A tyrosine lying against both a proline and an arginine of the starting binder marks this site on the target, a phage tail assembly chaperone from Methylocystaceae. The surrounding surface is largely helical and mixes hydrophobic side chains with glutamines and charged groups.

The target sequence, which may be a single domain of the protein, is: MKLSAIKIDAAKLEEGAWVGDIPELEGVRFKVRGIGNTDYRRLQNKLILAVPRKNRRNGLSVEDQTRIESRCIIDTILLDWDGIEGDDGNPLAFSKEAATDLIADPDFVALRGGILYAASIVAEENGDDEEAVEGNSETASAGT

The starting design, a 65-residue minibinder, is: SRRARVEEIARRLAAARSLAEQAAIIRSAFPGIDEKDLFNAQSGGKPFVYRLLERLLRRQRRRRR

Computed backbone of the complex, before any changes:
């Protein structure tokens, strides 16, 4: 395996990239940092562990999920968007304030999911290109 | 195949009727999964969860080698 195939493009993880063709969000693009970025991993872990263990044993409440994901997305993932329209048909301009209001709203689960999807694309494109060289999708040879 | 396994796990998660059932499905598929990955599997939208499951299965295969 070549060294370049092992190398993760840390600049894209930290500086972000535009991602389009998001399922369930036609015509929307997000500029996002990769979900593997250090700030996201540290903040998400901190916020999850701040919830008492009894309240996260089988998963966090929807309220805690919304709060934690919204904070992480705003602080460490989302940089810009394009293709979101208001009810009047005019483009909704990106701002951290607008994003905070929408992402914190539990009624916008699809928006948060789309942003996380985009961030996973950025992370996987920088880490998954080598997969075809190492061997492919797992089959019966996985030893089960 | 990995894709077929992802679809099966995702189908079971979509049919689950409680957070406890979802957690049991995930922990059965990925013994020793950490709390961050469990959180992401329960709180992400369908497209994100599909990709997460692929990554977890890929990681699981690598660990067994």
């Amino acid at each position: 395996m070549k060294l370049s195939a092992i190398k993760i493009d840390a600049a894209k993880l930290e500086e972000g990239a535009w991602v389009g063709d998001i399922p369930e969000l036609e015509g929307v693009r997000f500029k996002v940092r990769g979900i593997g970025n250090t700030d996201y991993r540290r903040l998400q872990n901190k916020l999850i562990l701040a919830v008492p263990r009894k309240n996260r044993r089988n998963g966090l409440s929807v309220e805690d999920q919304t709060r934690i994901e919204s904070r992480c997305i705003i602080d460490t993932i989302l940089l810009d968007w394009d293709g979101i329209e208001g009810d009047d048909g005019n483009p909704l301009a990106f701002s951290k304030e607008a994003a905070t209001d929408l992402i914190a709203d539990p009624d916008f689960v699809a928006l948060r999911g789309g942003i996380l999807y985009a961030a996973s694309i950025v992370a996987e494109e920088n880490g998954d290109d080598e997969e075809a060289v190492e061997g492919n999708s797992e089959t019966a040879s996985a030893g089960t | 195949s990995r894709r077929a396994r992802v679809e099966e796990i995702a189908r079971r998660l979509a049919a689950a009727r409680s957070l406890a059932e979802q957690a049991a499905i995930i922990r059965s598929a990925f013994p020793g999964i950490d709390e961050k990955d469990l959180f992401n599997a329960q709180s992400g939208g369908k497209p994100f969860v599909y990709r997460l499951l692929e990554r977890l299965l890929r990681r699981q295969r690598r660990r067994r080698r």

All structures here are models, and every effect on binding is predicted from them rather than measured.

At the outset, binder F39 on helix 3 sits among target Q44, I48, L60, Q65, I68 and E69, while binder N40 and S43 hydrogen-bond to target Q44 and E69, respectively. On helix 4, binder P47 and R51 meet the tyrosine, target Y117, and binder F48 rests against target I35, L116 and S120. Each step mutates the best binder so far, called the reference, and is compared with it.

In step 1, R27K+F39P ranks worse. The variant cannot be placed reliably, so only the old contacts offer clues. Binder R27 hydrogen-bonds to the backbone of target R57, and F39 fills a broad pocket. Proline removes that ring and probably distorts helix 3, although the two mutations are not separated.

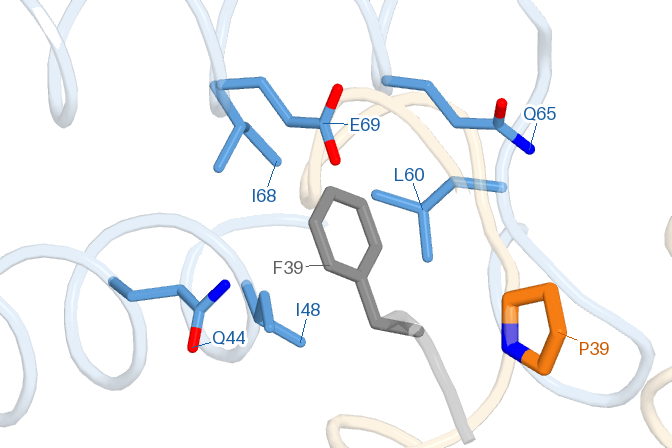
F39P laid onto the earlier pose, with the old side chain gray, the new one orange and target Q44, I48, L60, Q65, I68 and E69 blue. The close-ups each come from a single predicted structure, whose polar contacts are dashed; some don't hold up in repeat predictions, and the text doesn't count them.

Step 2, L19F+K36M, ranks far better and becomes the reference. On helix 2, leucine only grazes the target, whereas phenylalanine lies against target L60, S61, V62 and Q65. On helix 3, methionine settles against target R41 and Q44, plausibly because an uncharged chain suits an arginine neighbor better than lysine does. Binder N40 gains a hydrogen bond to target Y40, while binder A23 and R27 lose their contacts. Either mutation could account for the gain.

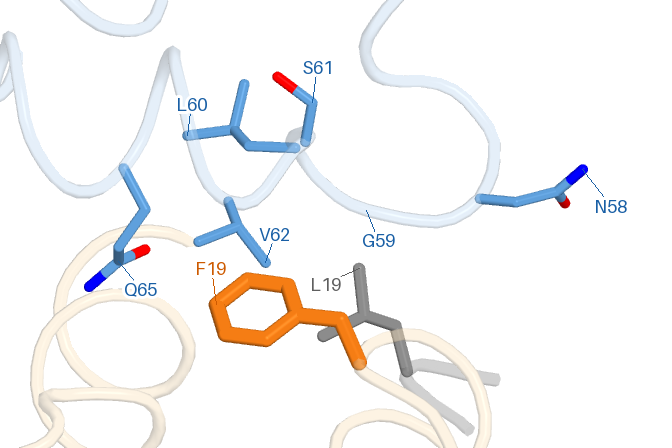
L19F beside target N58 to V62 and Q65.

F39R+S43Y, in step 3, ranks far worse. No dependable complex emerges. Arginine would bring charge among target I48, L60 and I68, and tyrosine replaces the small loop serine that bonds to target E69, so both are plausible causes.

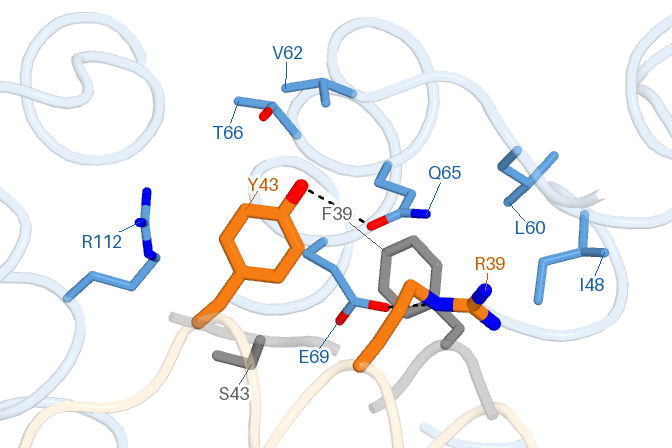
F39R+S43Y with target I48, L60, Q65, E69 and R112.

Step 4 tries E35Q+S43F, which also ranks far worse. The binding mode is unresolved, but glutamine lacks the charge for binder E35's salt bridge to target R56, and phenylalanine has no hydroxyl to offer target E69.

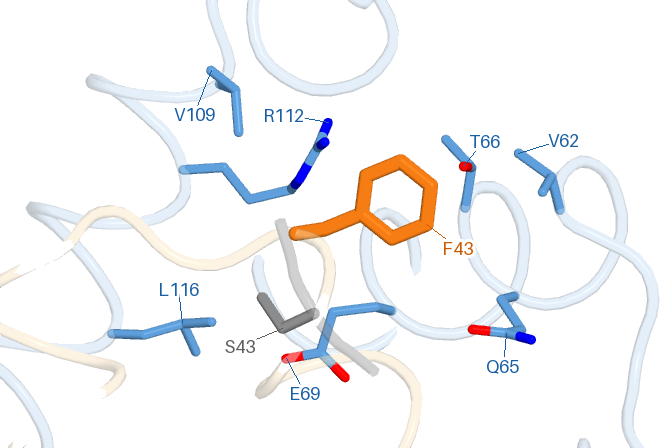
S43F near target Q65, E69, R112 and L116.

With S43R+R62A, step 5 ranks far worse. Arginine might seem a natural partner for target E69, yet the model finds no convincing arrangement, perhaps because the space suits only a short side chain. Alanine also removes the group that pairs helix 4 with target D129.

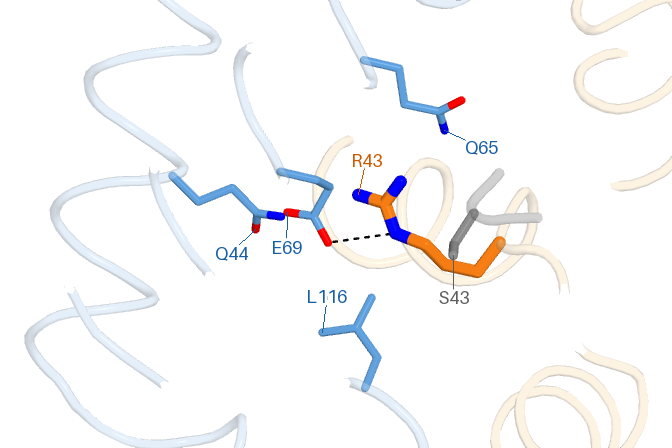
S43R among target Q44, Q65, E69 and L116.

The pair G44N+R58A ranks far worse in step 6, and its placement is uncertain. Binder G44 only brushes target V109, but glycine may allow a loop shape or close approach that asparagine hinders. Truncating binder R58 forfeits a salt bridge to target D129 and contact with target E131.

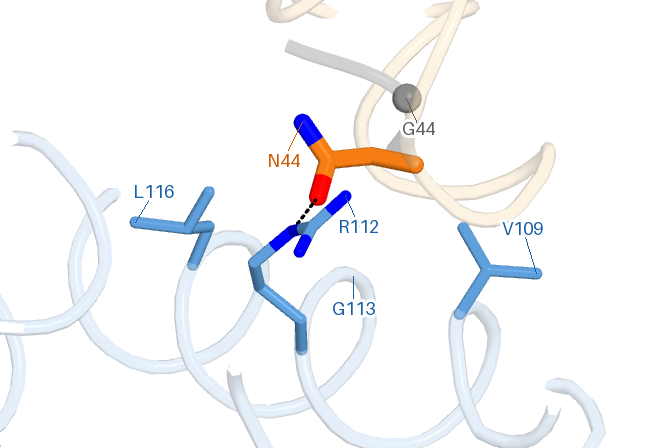
G44N facing target V109, R112, G113 and L116.

Step 7 combines S43R+P47M and ranks far worse, again without a trustworthy pose. Besides the serine, it gives up a proline seated against target P23 and Y117, whose rigid ring may also help shape the beginning of helix 4.

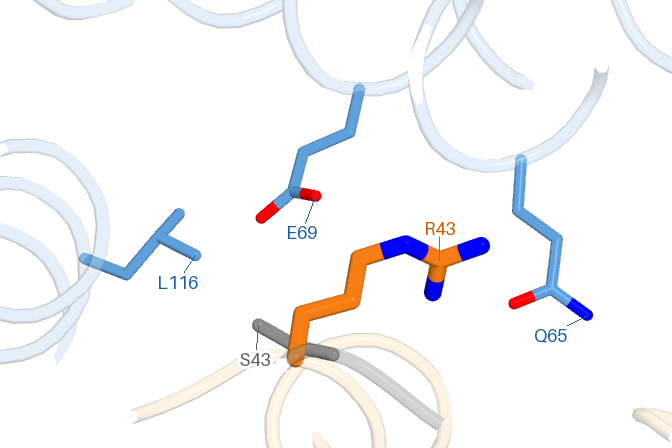
S43R with target Q65, E69 and L116.

In step 8, F19E+R51T ranks far worse. Glutamate merely skims the patch around target L60 and V62 that phenylalanine covers. Threonine appears too short to replace binder R51, which lies along target Y117 and I121, hydrogen-bonds to S120 and pairs with E124. The binder shifts and its M36 loses contact, although its R55 takes up a salt bridge with target E124.

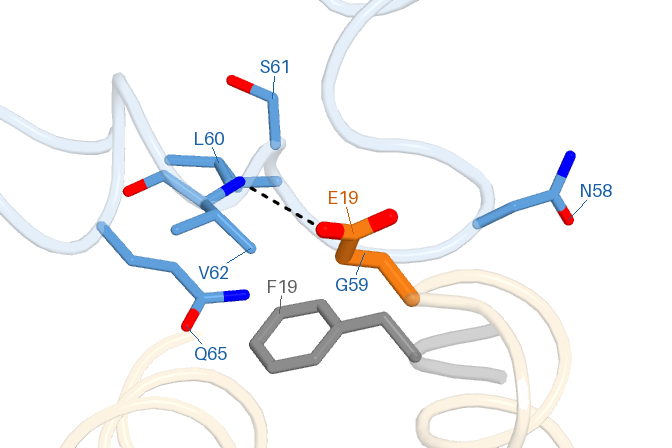
F19E beside target N58 to V62 and Q65.

E35A+Q42S ranks far worse in step 9. Both mutations shorten helix 3 side chains, one paired with target R56 and the other only lightly touching target Q65. With no reliable model of the variant, these contacts do not clearly explain so large a drop.

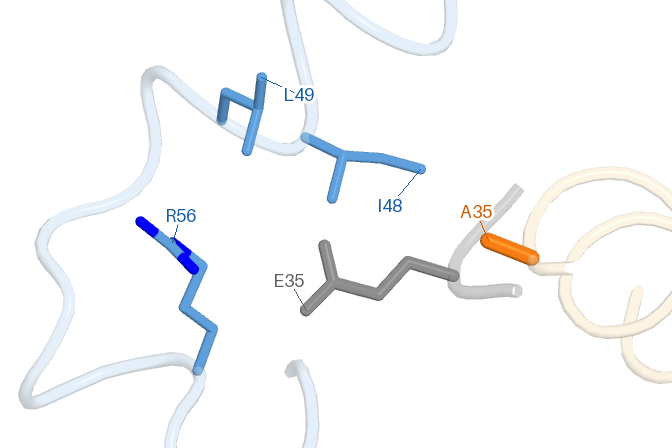
E35A near target I48, L49 and R56.

Step 10 introduces A24R+M36F, which ranks better and is carried forward. Binder position 24 makes no stable target contact before or after. Phenylalanine at 36 keeps methionine's contacts with target R41 and Q44 and adds target Y40, and binder D34 gains a salt bridge to target R41. A flat aromatic ring plausibly suits this tyrosine and arginine surface, though this step does not isolate it.

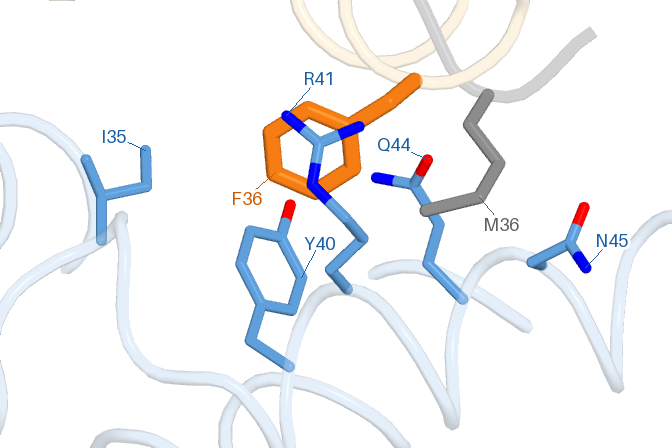
M36F against target Y40, R41 and Q44.

R51V+R59K, at step 11, ranks worse. Valine retains contact with target Y117 but loses I121, S120 and E124, while neither residue at binder position 59 engages the target steadily. The binder moves, gaining contacts with target R56 and N58 but pulling its D34 and F36 away from target R41. As in step 8, the reach and charge of binder R51 seem to be missed.

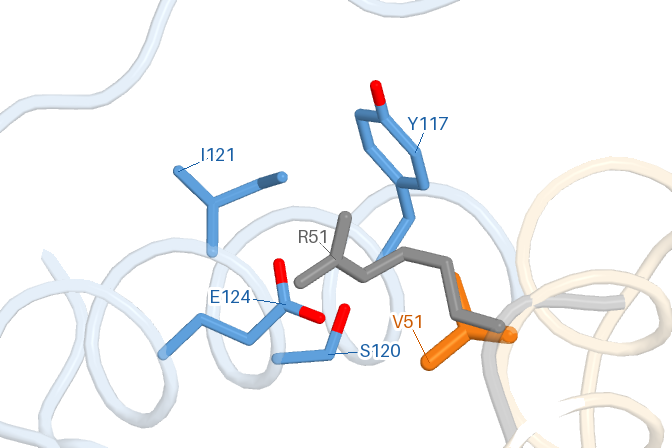
R51V with target Y117, S120, I121 and E124.

The single mutation R55K ranks better in step 12 and joins the reference. This helix 4 arginine only grazes target D128, and lysine has no persistent partner, so the contacts do not explain the improvement.

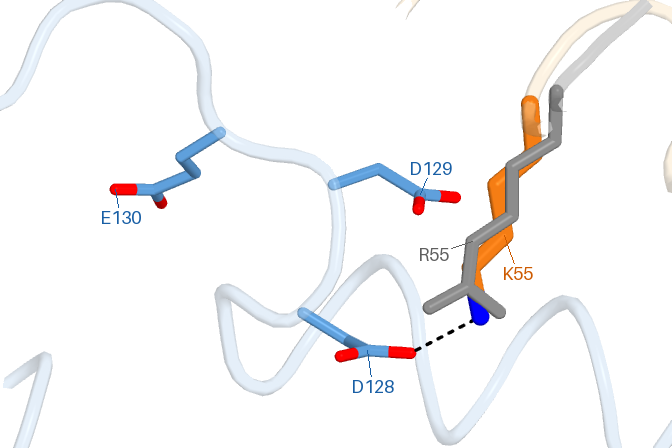
R55K near target D128, D129 and E130.

Step 13, F19M+F48L, ranks far worse. Methionine keeps target V62 and Q65 but loses S61, and leucine keeps target L116 and Y117 but loses I35 and S120. The pose changes, and binder P47 parts from target E24. Hydrophobic character alone is apparently insufficient at one or both positions, and leucine may be too small to span the site at 48.

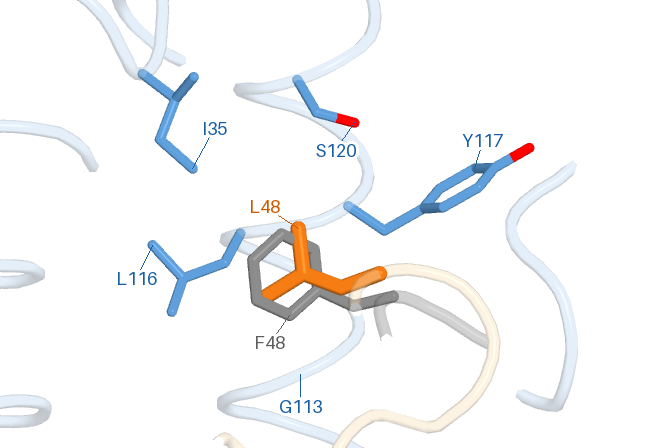
F48L among target I35, L116, Y117 and S120.

In step 14, F39H+N40Q ranks far worse, with no well-defined complex. Histidine is smaller and more polar than the phenylalanine that fits among the target's aliphatic side chains. Glutamine's extra carbon could displace the amide with which binder N40 bonds to target Y40 and Q44.

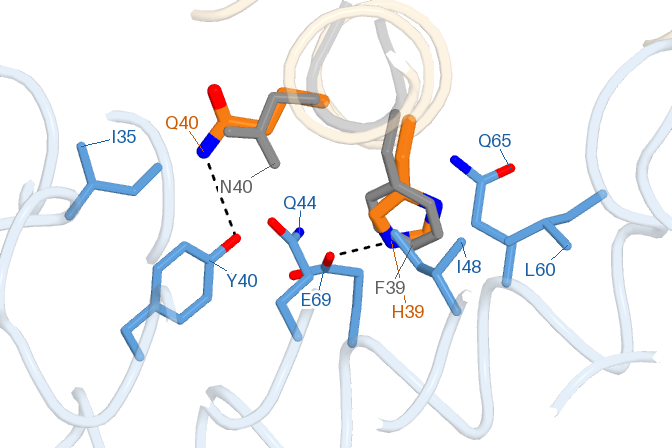
F39H+N40Q with target Y40, Q44, I48, L60, Q65 and E69.

F19L+E35S ranks better at step 15, and both mutations are kept. The restored leucine now lies against target L60, V62 and Q65, so position 19 need not be aromatic. Binder E35 has already lost its salt bridge in the reference, and serine likewise just brushes target Q44. Elsewhere, binder R62 gains contact with target E131 and binder F39 loses a backbone hydrogen bond to target Q65. These small changes leave the source of the gain unclear.

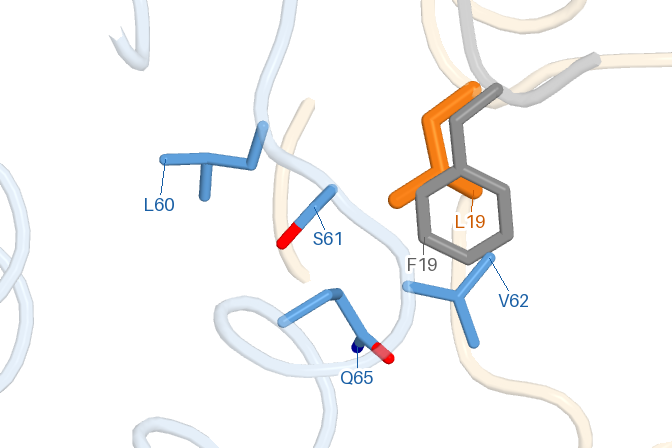
F19L beside target L60, S61, V62 and Q65.

Step 16 makes N40Y alone, and it ranks far worse. The variant has no credible placement. Asparagine both touches target Y40 and hydrogen-bonds to it and to target Q44, a compact polar arrangement that probably cannot accommodate a large ring.

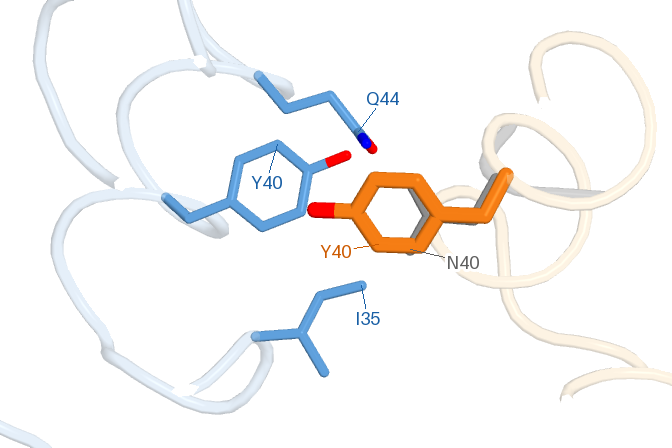
N40Y laid onto the earlier pose, with target I35, Y40 and Q44.

R62H, in step 17, ranks about the same, and the reference keeps arginine. Both side chains lie against target E131 and hydrogen-bond to it, arginine to its backbone, which suggests some tolerance at this end of helix 4.

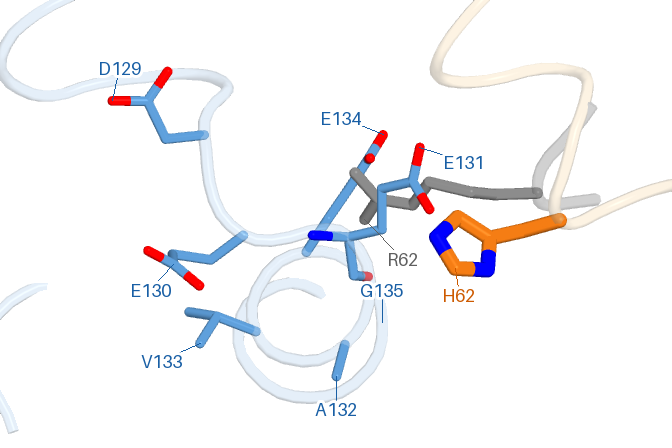
R62H along target D129 to G135.

For step 18, S43Y+R61N ranks far worse and yields no reliable pose. Binder R61 has no lasting target contact, so suspicion falls on replacing the serine bonded to target E69 with a bulky ring, though an indirect effect of R61N remains possible.

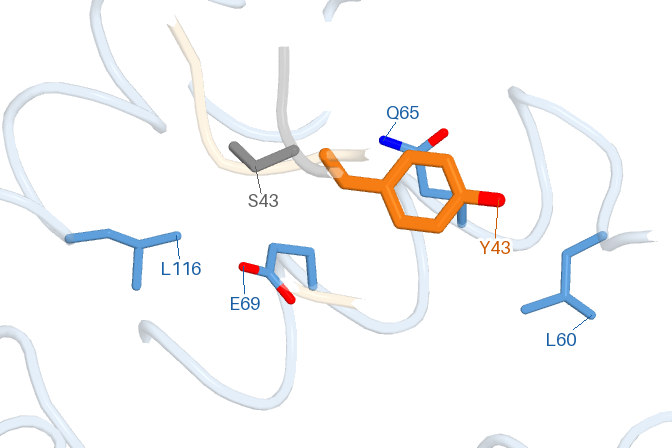
S43Y with target L60, Q65, E69 and L116.

Step 19, F36M, ranks far worse. Methionine still reaches target Y40, R41 and Q44, but the salt bridge from binder D34 to target R41 disappears. This reversal isolates the advantage of phenylalanine, whose rigid face may fit more closely and hold the arginine in position for pairing.

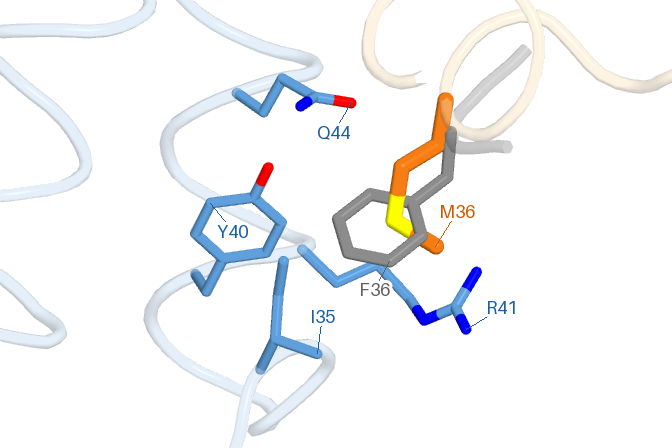
F36M against target I35, Y40, R41 and Q44.

The best design overall is the reference from step 15, carrying A24R+E35S+K36F+R55K, with position 19 back at leucine. It ranks far better than the start, and its interface is predicted with confidence.

Its sequence is: SRRARVEEIARRLAAARSLAEQARIIRSAFPGIDSFDLFNAQSGGKPFVYRLLEKLLRRQRRRRR

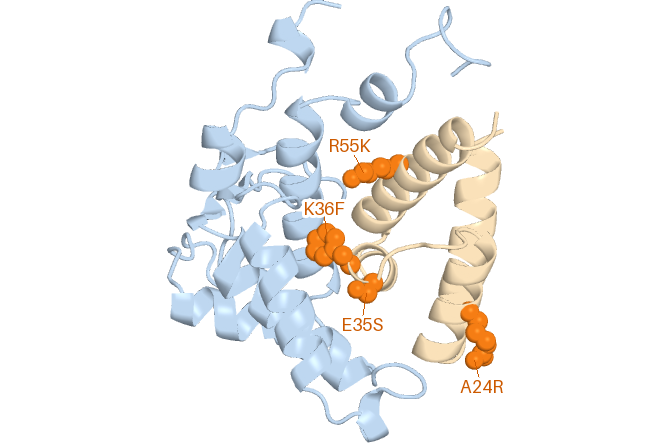
The final complex, with the target pale blue, the binder pale orange and the side chains that differ from the start as orange spheres.

Against this target, the predictions favor aromatic anchors supported by closely fitted polar contacts. On binder helix 3, F39 fills the pocket around target I48, L60 and I68, and F36 covers target Y40 and R41, with binder D34 pairing with that arginine. Compact N40 and S43 on the binder supply hydrogen bonds to target Y40, Q44 and E69. On helix 4, the preferred residues are P47 against target P23 and Y117, F48 between target I35 and L116, and a long, positive R51 reaching target E124. Single mutations support F36 and N40, whereas the case for F39, S43, P47, F48 and R51 rests on paired mutations and contacts.

The edges appear more forgiving: binder position 19 accepts leucine or phenylalanine, 35 accepts serine, 62 accepts arginine or histidine, and 55 does better with lysine than arginine. The predictions argue against bulky side chains at 40 or 43, proline or polar residues at 39, smaller replacements for the rings at 36 and 48, and short side chains at 51.